# Nanobody design against MntR

The target is the transcriptional regulator MntR from the PVC group.

Target sequence: MGDLSASQEDYLEAILRIQQEKGTVHAKEIADRLQVTRPSVTGALQMLDGEGMVHYAPYDVVTLSQKGIKVAEDVVRRHEALREFFVRILDVPADEATRAACAMEHALSPDILKRLIGFLKQSRKEGA

Starting nanobody, numbered sequentially along the chain: QVQLVESGGGSVQAGGSLRLSCAASGYTFYFNTFAWFRQAPGKGDERVAVIIALSGSTNYADSVKGRFTISQDNAKNTVYLQMNSLKPEDTALYYCASLPIYYNDDDYDNWGQGTQVTVSS

Structure prediction before any mutation:
Amino acid sequence: MGDLSASQEDYLEAILRIQQEKGTVHAKEIADRLQVTRPSVTGALQMLDGEGMVHYAPYDVVTLSQKGIKVAEDVVRRHEALREFFVRILDVPADEATRAACAMEHALSPDILKRLIGFLKQSRKEGA
Amino acid sequence: QVQLVESGGGSVQAGGSLRLSCAASGYTFYFNTFAWFRQAPGKGDERVAVIIALSGSTNYADSVKGRFTISQDNAKNTVYLQMNSLKPEDTALYYCASLPIYYNDDDYDNWGQGTQVTVSS
């Protein structure tokens, strides 16, 4: 989990989110979403395939493996915890909160995430 | 904010089937874990099925494995519980609950009002 680069985490998160939005994931959609070139996407997908994180078929269809799904879910958890903190606790506008969460999610250690989640849960119970 | 509304309950004879629906509205469906719970008269709550909406991953209580199936319809923001081979012991108030995906425990914080399922011998 902590062994993947921030870039690799971005790819896995993007794949999971595109799958939820459109059902099928193609390399072009990943390139558009991450604002990177198609050759960069191909290289990243080949590496992730070699590490057992994705299945990259000859027809440009990309799917997550079970291992890839777990990593992508973890990245989304970090993103959404940060976004809730910014929006609900700090009253940050939603678009700015999303950008900040994207920028910060890769720096969240498991310990910091656990503390953040604990805080968010307690604040919901207290109505804060 | 999640609002959860159950439907599909009713009476059925043992061996029969029912499908419950839990319509979720007013928020980001995919960033929640959903669960079906049941409460039989004089008993505590039992979590019978769980789905992580983002990935579609599921988990079941041993008491219902092989008989109940939880699923989702992304277009309708709805979670289903297909209940087959129903037994009198399945008689309960069934209700759905949700929890933000970033929570690591099962302390659900949004609950529906429930739908009654009655299974006669």
């Amino acid at each position: 989990m902590g062994d993947l680069s921030a870039s690799q985490e971005d790819y896995l998160e993007a794949i999971l989110r595109i799958q939820q939005e459109k059902g099928t994931v193609h390399a072009k959609e990943i390139a558009d979403r991450l604002q990177v070139t198609r050759p960069s996407v191909t290289g990243a997908l080949q590496m992730l395939d070699g590490e057992g994180m994705v299945h990259y078929a000859p027809y440009d269809v990309v799917t997550l493996s079970q291992k890839g799904i777990k990593v992508a879910e973890d990245v989304v958890r970090r993103h959404e915890a940060l976004r809730e903190f910014f929006v609900r606790i700090l009253d940050v506008p939603a678009d700015e909160a999303t950008r900040a969460a994207c920028a910060m999610e890769h720096a969240l250690s498991p310990d910091i995430l656990k503390r953040l989640i604990g805080f968010l849960k307690q604040s919901r119970k207290e109505g804060a | 904010q999640v609002q959860l509304v159950e439907s599909g309950g009713g009476s059925v004879q043992a061996g029969g089937s029912l499908r419950l629906s839990c319509a979720a509205s007013g928020y980001t469906f995919y960033f929640n874990t959903f669960a079906w719970f049941r409460q039989a008269p004089g008993k505590g709550d039992e979590r019978v099925a769980v789905i992580i909406a983002l990935s579609g991953s599921t988990n079941y209580a041993d008491s219902v494995k092989g008989r109940f199936t939880i699923s989702q319809d992304n277009a309708k923001n709805t979670v289903y519980l297909q209940m087959n081979s129903l037994k009198p012991e399945d008689t309960a108030l069934y209700y759905c609950a949700s929890l933000p995906i970033y929570y690591n425990d099962d302390d659900y914080d949004n609950w529906g009002q429930g739908t009654q399922v009655t299974v006669s011998s």

All structures and effects described here come from computational prediction, and binding has not been measured.

## 1. p.Pro100Tyr and p.Tyr102Lys

In the nanobody's CDR3, Pro100 grazes target Arg124, while Tyr102 lies against target Arg77, Glu80, Ala81 and Glu84 and hydrogen-bonds to Glu84 and Arg124. The modelled interface deteriorates. The mutant cannot be placed reliably on the target. Losing either the broad aromatic contact or proline's backbone constraint could be responsible.

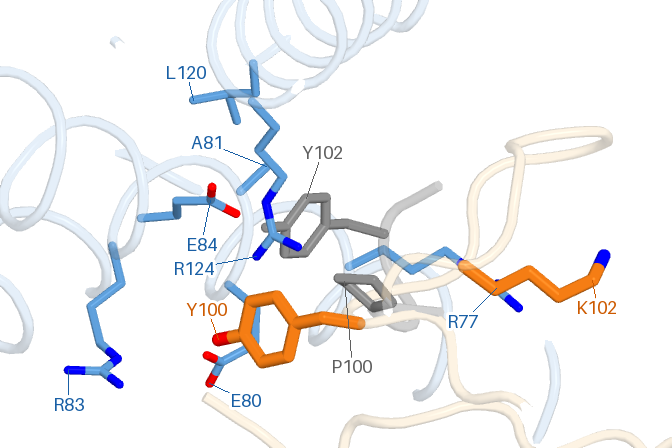
p.Pro100Tyr and p.Tyr102Lys laid onto the parent's pose near Arg77, Glu80, Glu84 and Arg124, with old side chains gray, new ones orange and target residues blue. Throughout, dashed lines are the polar contacts of just the one model drawn; the text goes by what most predictions agree on, which may be fewer bonds.

## 2. p.Tyr30Ser

Tyr30 in CDR1 rests on target Gln20. The substitution is predicted to be neutral, so the parent stays. Serine still touches Gln20, suggesting that the ring adds little.

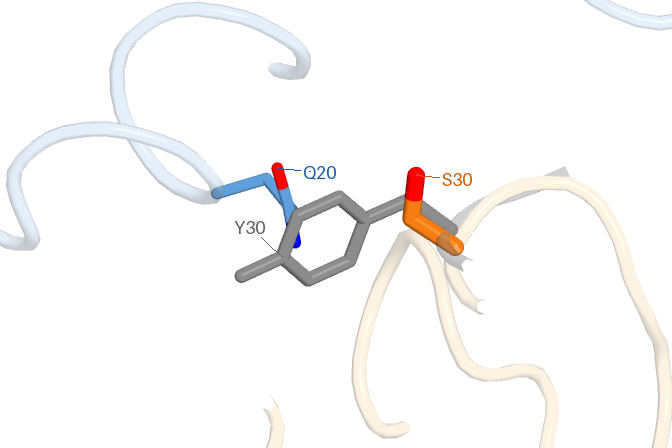
p.Tyr30Ser beside target Gln20.

## 3. p.Ile52Leu and p.Tyr103Phe

Ile52 in CDR2 only brushes target Glu73 and Arg77. Tyr103 in CDR3 contacts target Lys121 and hydrogen-bonds to Arg124. Predicted binding is essentially unchanged, and neither substitution is kept. Leu52 settles against Glu73, and Phe103 meets target Ile117, Leu120, Lys121 and Arg124. Added packing may offset the lost hydrogen bond.

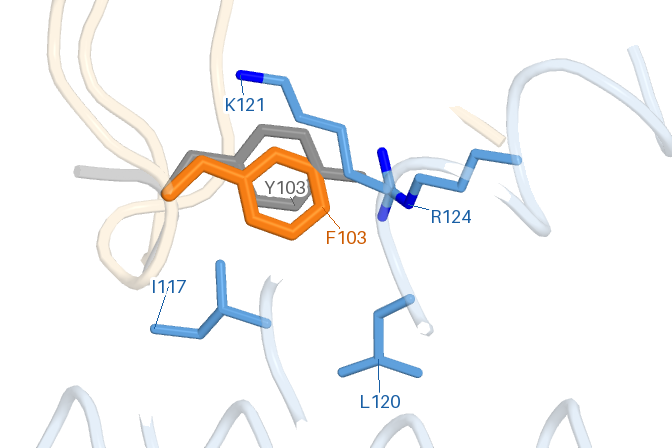
p.Tyr103Phe among target Ile117, Leu120, Lys121 and Arg124.

## 4. p.Tyr30Trp

A larger ring replaces Tyr30, which leans on target Gln20. The modelled interface is no better or worse, and the parent stands. Tryptophan finds only the same partner, although binder Tyr103 picks up target Ile117. Size alone seems to matter little here.

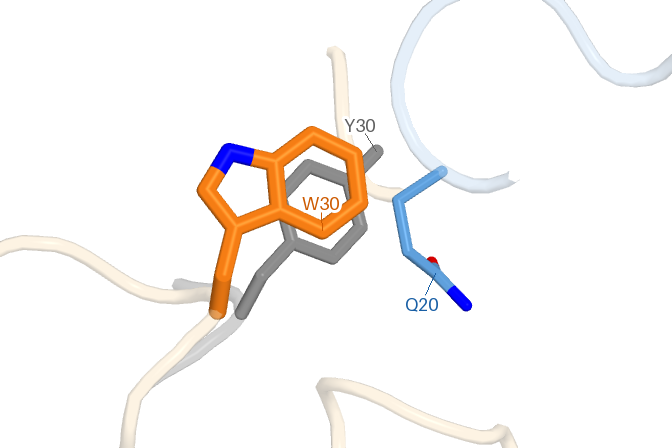
p.Tyr30Trp beside target Gln20.

## 5. p.Asp107Glu

Asp107 in CDR3 forms a salt bridge with target Lys125. Lengthening it is predicted to be neutral and is not carried forward. Glu107 loses the bridge and only skims target Lys121, while binder Tyr103 gains contact with target Ile117. This bridge appears dispensable in the present parent.

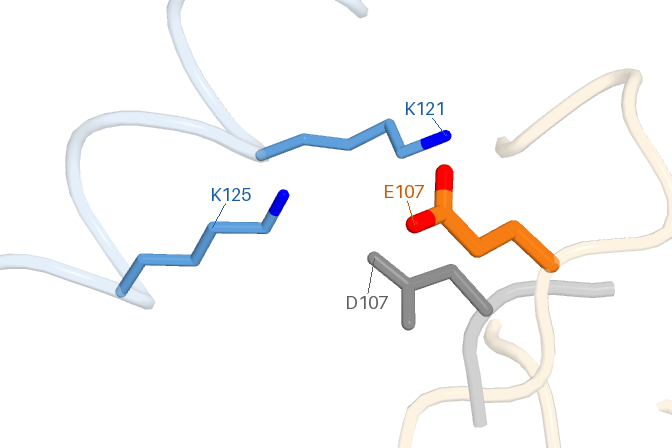
p.Asp107Glu near target Lys121 and Lys125.

## 6. p.Asn104Gly

Asn104 in CDR3 makes glancing contact with target Arg77 and Ile117. Predicted binding holds level, leaving the parent in place. Glycine has no stable partner, and binder Asp105 loses its salt bridge to target Lys121. Perhaps in compensation, binder Tyr103 gains packing on target Leu120, a hydrogen bond to Glu84 and a backbone hydrogen bond with Lys121.

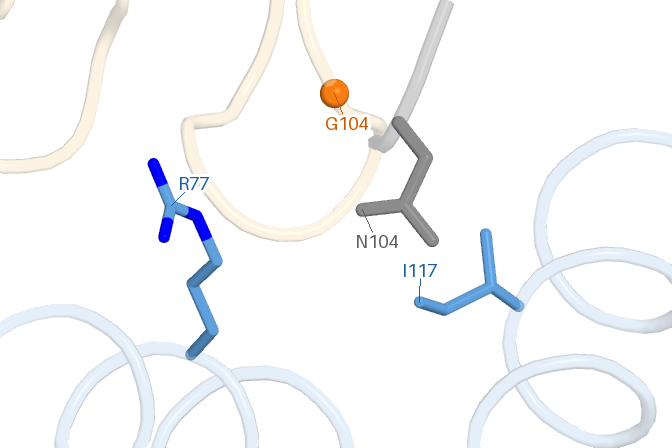
p.Asn104Gly near target Arg77 and Ile117.

## 7. p.Leu54His

Leu54 in CDR2 sits against target Leu16, Gln20 and Val76, with a backbone hydrogen bond to Gln20. The substitution is predicted to be deleterious and is discarded. No dependable binding pose emerges. A rigid, polar ring probably suits this largely nonpolar patch poorly.

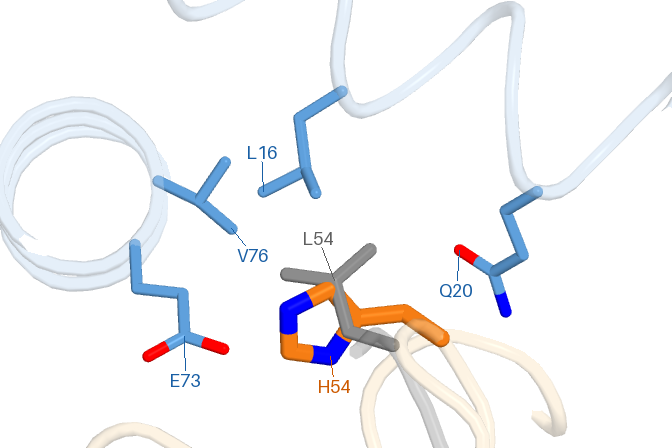
p.Leu54His with target Leu16, Gln20, Glu73 and Val76.

## 8. p.Ser55Arg

Ser55 in CDR2 touches and hydrogen-bonds to target Glu73. The modelled interface holds steady, so serine stays. Arg55 makes a salt bridge with Glu73, binder Leu54 trades target Val76 for Glu73, and binder Tyr103 gains target Glu84 and Ile117. The bridge may simply replace an already adequate polar contact.

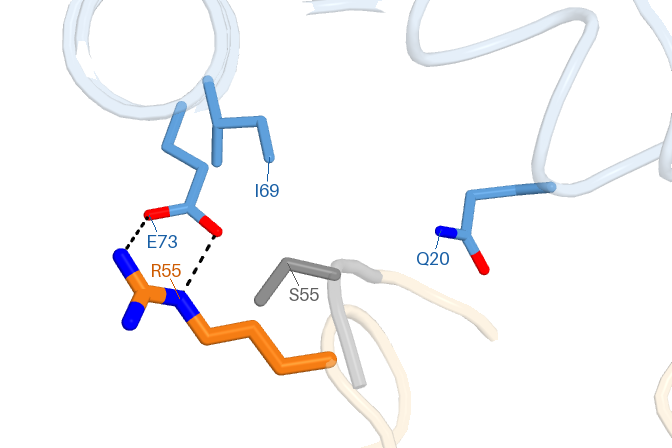
p.Ser55Arg near target Gln20, Ile69 and Glu73.

## 9. p.Tyr30Lys

Tyr30, whose only partner is target Gln20, becomes lysine. Predicted binding is much stronger, and this mutant becomes the parent. Lys30 retains Gln20 and forms a salt bridge with target Glu21. In CDR3, Ile101 gains target Glu80, while Tyr102 and Asn104 pack against target Ile117. The likely advantage is a positive charge on a long side chain, which tyrosine, serine and tryptophan all lack.

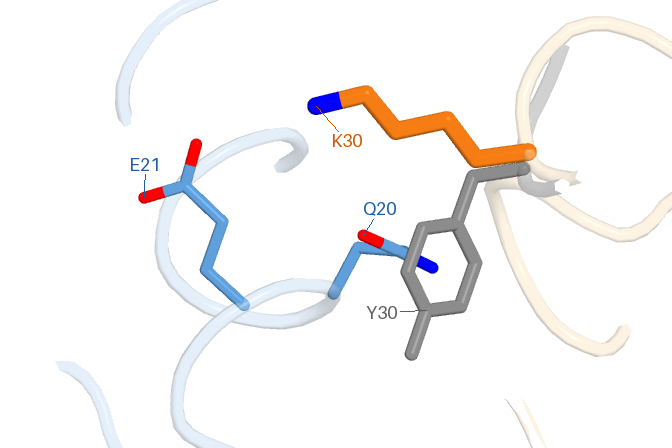
p.Tyr30Lys with target Gln20 and Glu21.

## 10. p.Lys30Tyr and p.Asn32Gln

Lys30 contacts target Gln20 and Glu21, whereas its CDR1 neighbour Asn32 has no consistent partner. The modelled interface deteriorates sharply, and the parent is retained. Tyr30 keeps only Gln20, and Gln32 finds no partner either. CDR3 loses packing on target Glu80, Ile117 and Leu120, though binder Asn74 gains a hydrogen bond to the Gln20 backbone. The decline fits with undoing mutant 9, but Gln32 may also contribute.

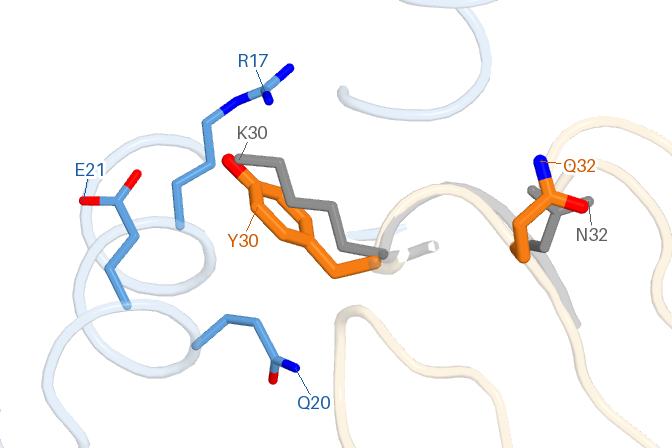
p.Lys30Tyr and p.Asn32Gln near target Arg17, Gln20 and Glu21.

## 11. p.Phe31Met

Phe31 in CDR1 spans target Arg17, Val76 and Glu80. With methionine, predicted binding is weaker, so the substitution is dropped. Met31 reaches only Glu80. Binder Ile101 and Tyr102 also lose packing, although Tyr103 gains some. Methionine apparently gives up the ring's coverage without adding a polar interaction in return.

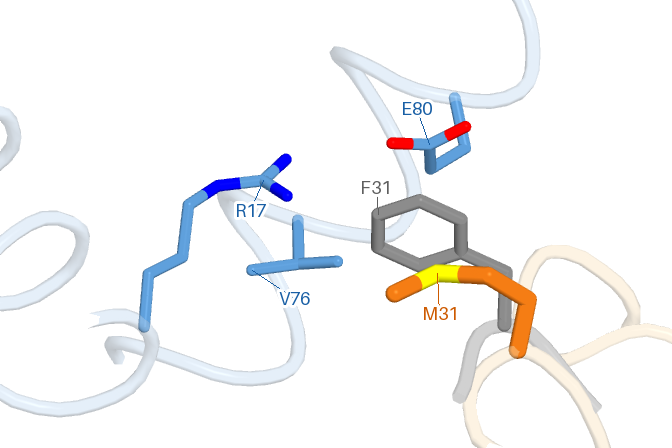
p.Phe31Met with target Arg17, Val76 and Glu80.

## 12. p.Tyr103Gln and p.Asp109Gln

Tyr103 lies along target Lys121 and Arg124 and hydrogen-bonds to the latter, which also forms a salt bridge with CDR3 Asp109. The pair is predicted to be deleterious and is not kept. Gln103 preserves the Lys121 contact and the hydrogen bond but loses packing on Arg124. Uncharged Gln109 hardly reaches target Arg124 or Lys125. The lost ring, the lost charge or both could explain the decline.

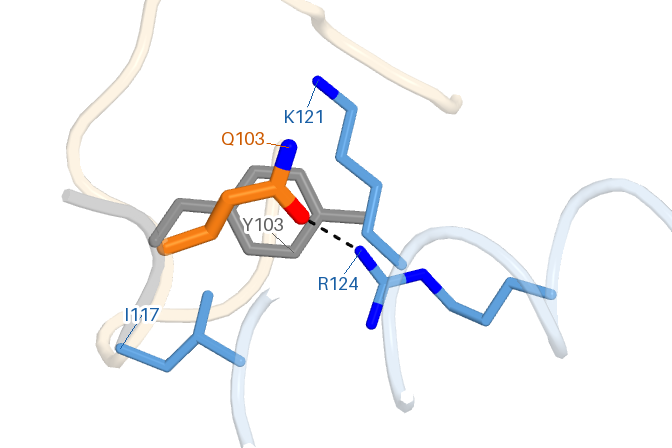
p.Tyr103Gln near target Ile117, Lys121 and Arg124.

## 13. p.Lys30Ser and p.Phe31Arg

Lys30 touches target Gln20 and bridges to Glu21, while Phe31 covers target Arg17, Val76 and Glu80. The modelled interface improves, and both substitutions pass into the new parent. Ser30 only grazes Gln20. Arg31 forms a salt bridge with Glu80 and lies against target Arg83 despite their like charges, and binder Ser55 gains target Leu16. CDR1 thus exchanges one salt bridge for another, possibly better placed, though neither substitution is tested alone in this background.

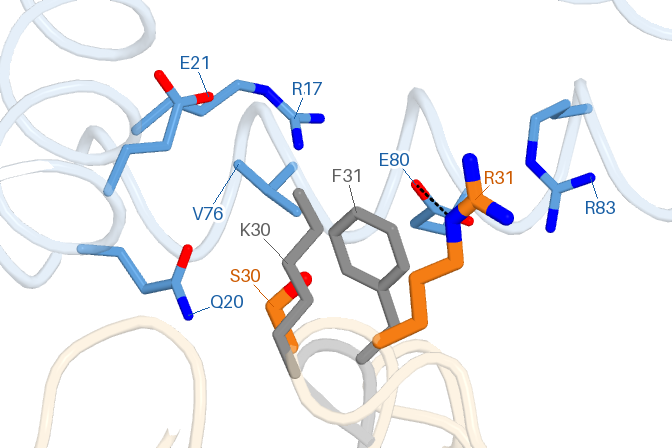
p.Lys30Ser and p.Phe31Arg near target Gln20, Glu21, Glu80 and Arg83.

## 14. p.Asn104Asp

Asn104 now rests on target Ile117. Predicted binding shows no real change, and asparagine remains. Asp104 keeps that contact but forms no salt bridge with the nearby target lysines, which may be why its charge brings no benefit.

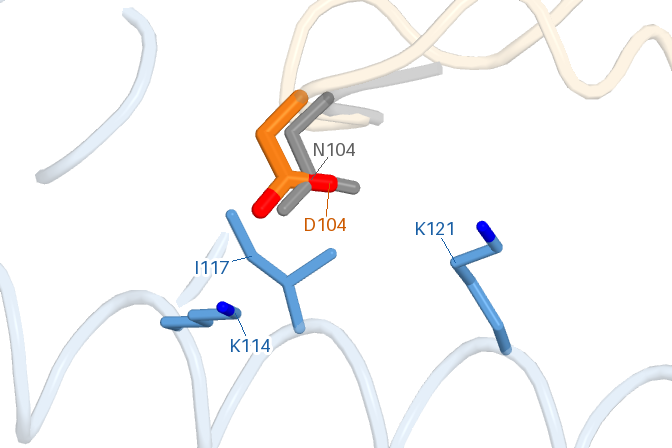
p.Asn104Asp near target Lys114, Ile117 and Lys121.

## 15. p.Asp107Glu

In this parent, Asp107 lies against target Lys121 and forms salt bridges with both Lys121 and Lys125. The substitution is predicted to be neutral, so the parent stays. Glu107 preserves these contacts, suggesting that the flexible lysines accommodate either acid.

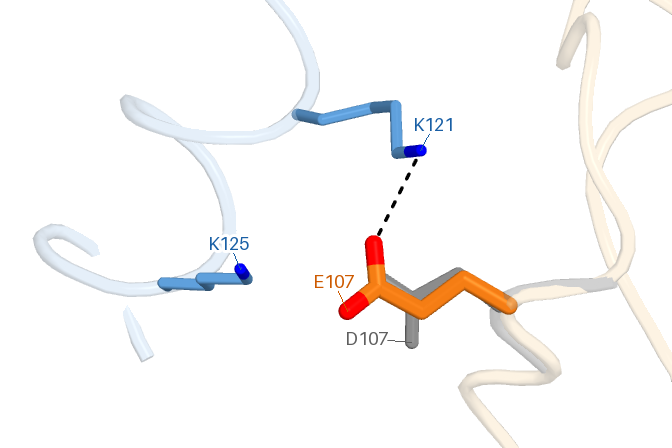
p.Asp107Glu with target Lys121 and Lys125.

## 16. p.Leu54Val

Leu54 contacts target Leu16, Gln20 and Val76. Shortening it is predicted to be beneficial, and the mutant becomes the parent. Val54 keeps only Leu16, but binder Ile52 now packs against target Glu73 and binder Ile101 against target Val76. Unlike histidine, valine is compact and nonpolar, and it may let the neighbouring residues sit closer.

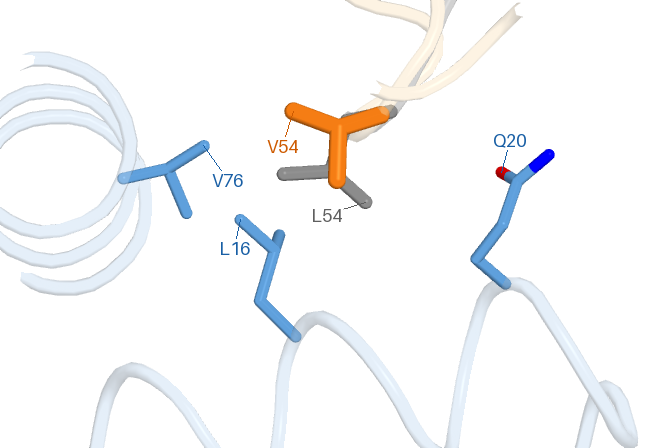
p.Leu54Val with target Leu16, Gln20 and Val76.

## 17. p.Ser55Asp and p.Asn104Ser

Ser55 touches target Leu16 and hydrogen-bonds to Glu73, while Asn104 rests on target Ile117. Predicted binding is weaker, and both substitutions are discarded. Asp55 puts a negative charge beside Glu73, and Ser104 merely brushes target Arg77. Binder Ile52 and Ser57 lose their Glu73 contacts, and Val54 shifts from Leu16 to Gln20 and Glu73. Charge repulsion is plausible, given that position 104 tolerates glycine and aspartate in earlier parents, but the two effects are not separated.

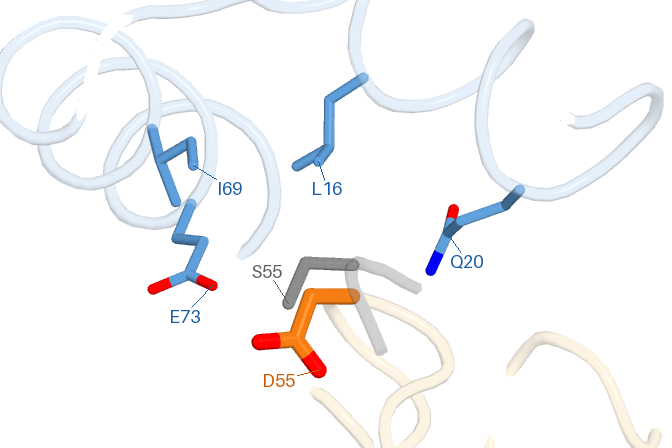
p.Ser55Asp near target Leu16, Gln20, Ile69 and Glu73.

## What the predictions favor

The best design is mutant 16, which carries p.Tyr30Ser, p.Phe31Arg and p.Leu54Val. Its interface is modelled with confidence, and its predicted binding is much stronger than that of the starting nanobody.

Final sequence: QVQLVESGGGSVQAGGSLRLSCAASGYTFSRNTFAWFRQAPGKGDERVAVIIAVSGSTNYADSVKGRFTISQDNAKNTVYLQMNSLKPEDTALYYCASLPIYYNDDDYDNWGQGTQVTVSS

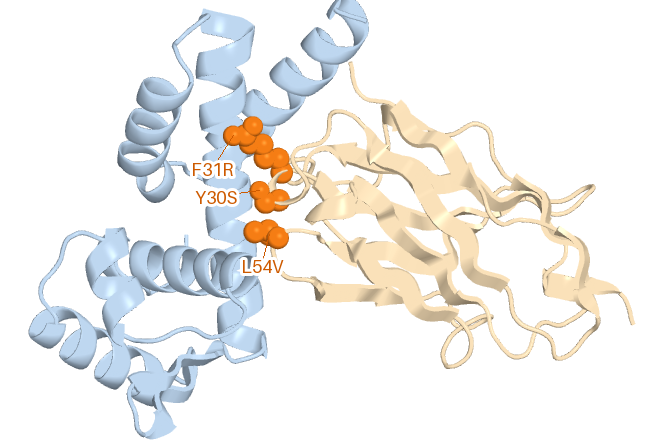
The final complex, with the target pale blue, the nanobody pale orange and side chains that differ from the start as orange spheres.

In CDR1, the predictions favor a long, positive side chain that reaches a target glutamate: Lys30 for Glu21 or, with serine at 30, Arg31 for Glu80. In CDR2, they favor a compact nonpolar residue at 54 against target Leu16, and hydrogen-bond donors such as Ser55 and Ser57 facing target Glu73.

CDR3 supplies the broadest contact. Ile101 and Tyr102 cover the target helix from Val76 to Glu84, and a ring at 103 lies on target Lys121 and Arg124. Acidic residues at 105, 107 and 109 meet target Lys121, Arg124 and Lys125, although 107 accepts either acid and individual bridges to the lysines can be lost without a predicted penalty.

The models disfavor methionine at 31 and histidine at 54. On the less certain evidence of paired substitutions, they also argue against an acid at 55, replacing Pro100 together with Tyr102, and removing the ring at 103 together with the charge at 109.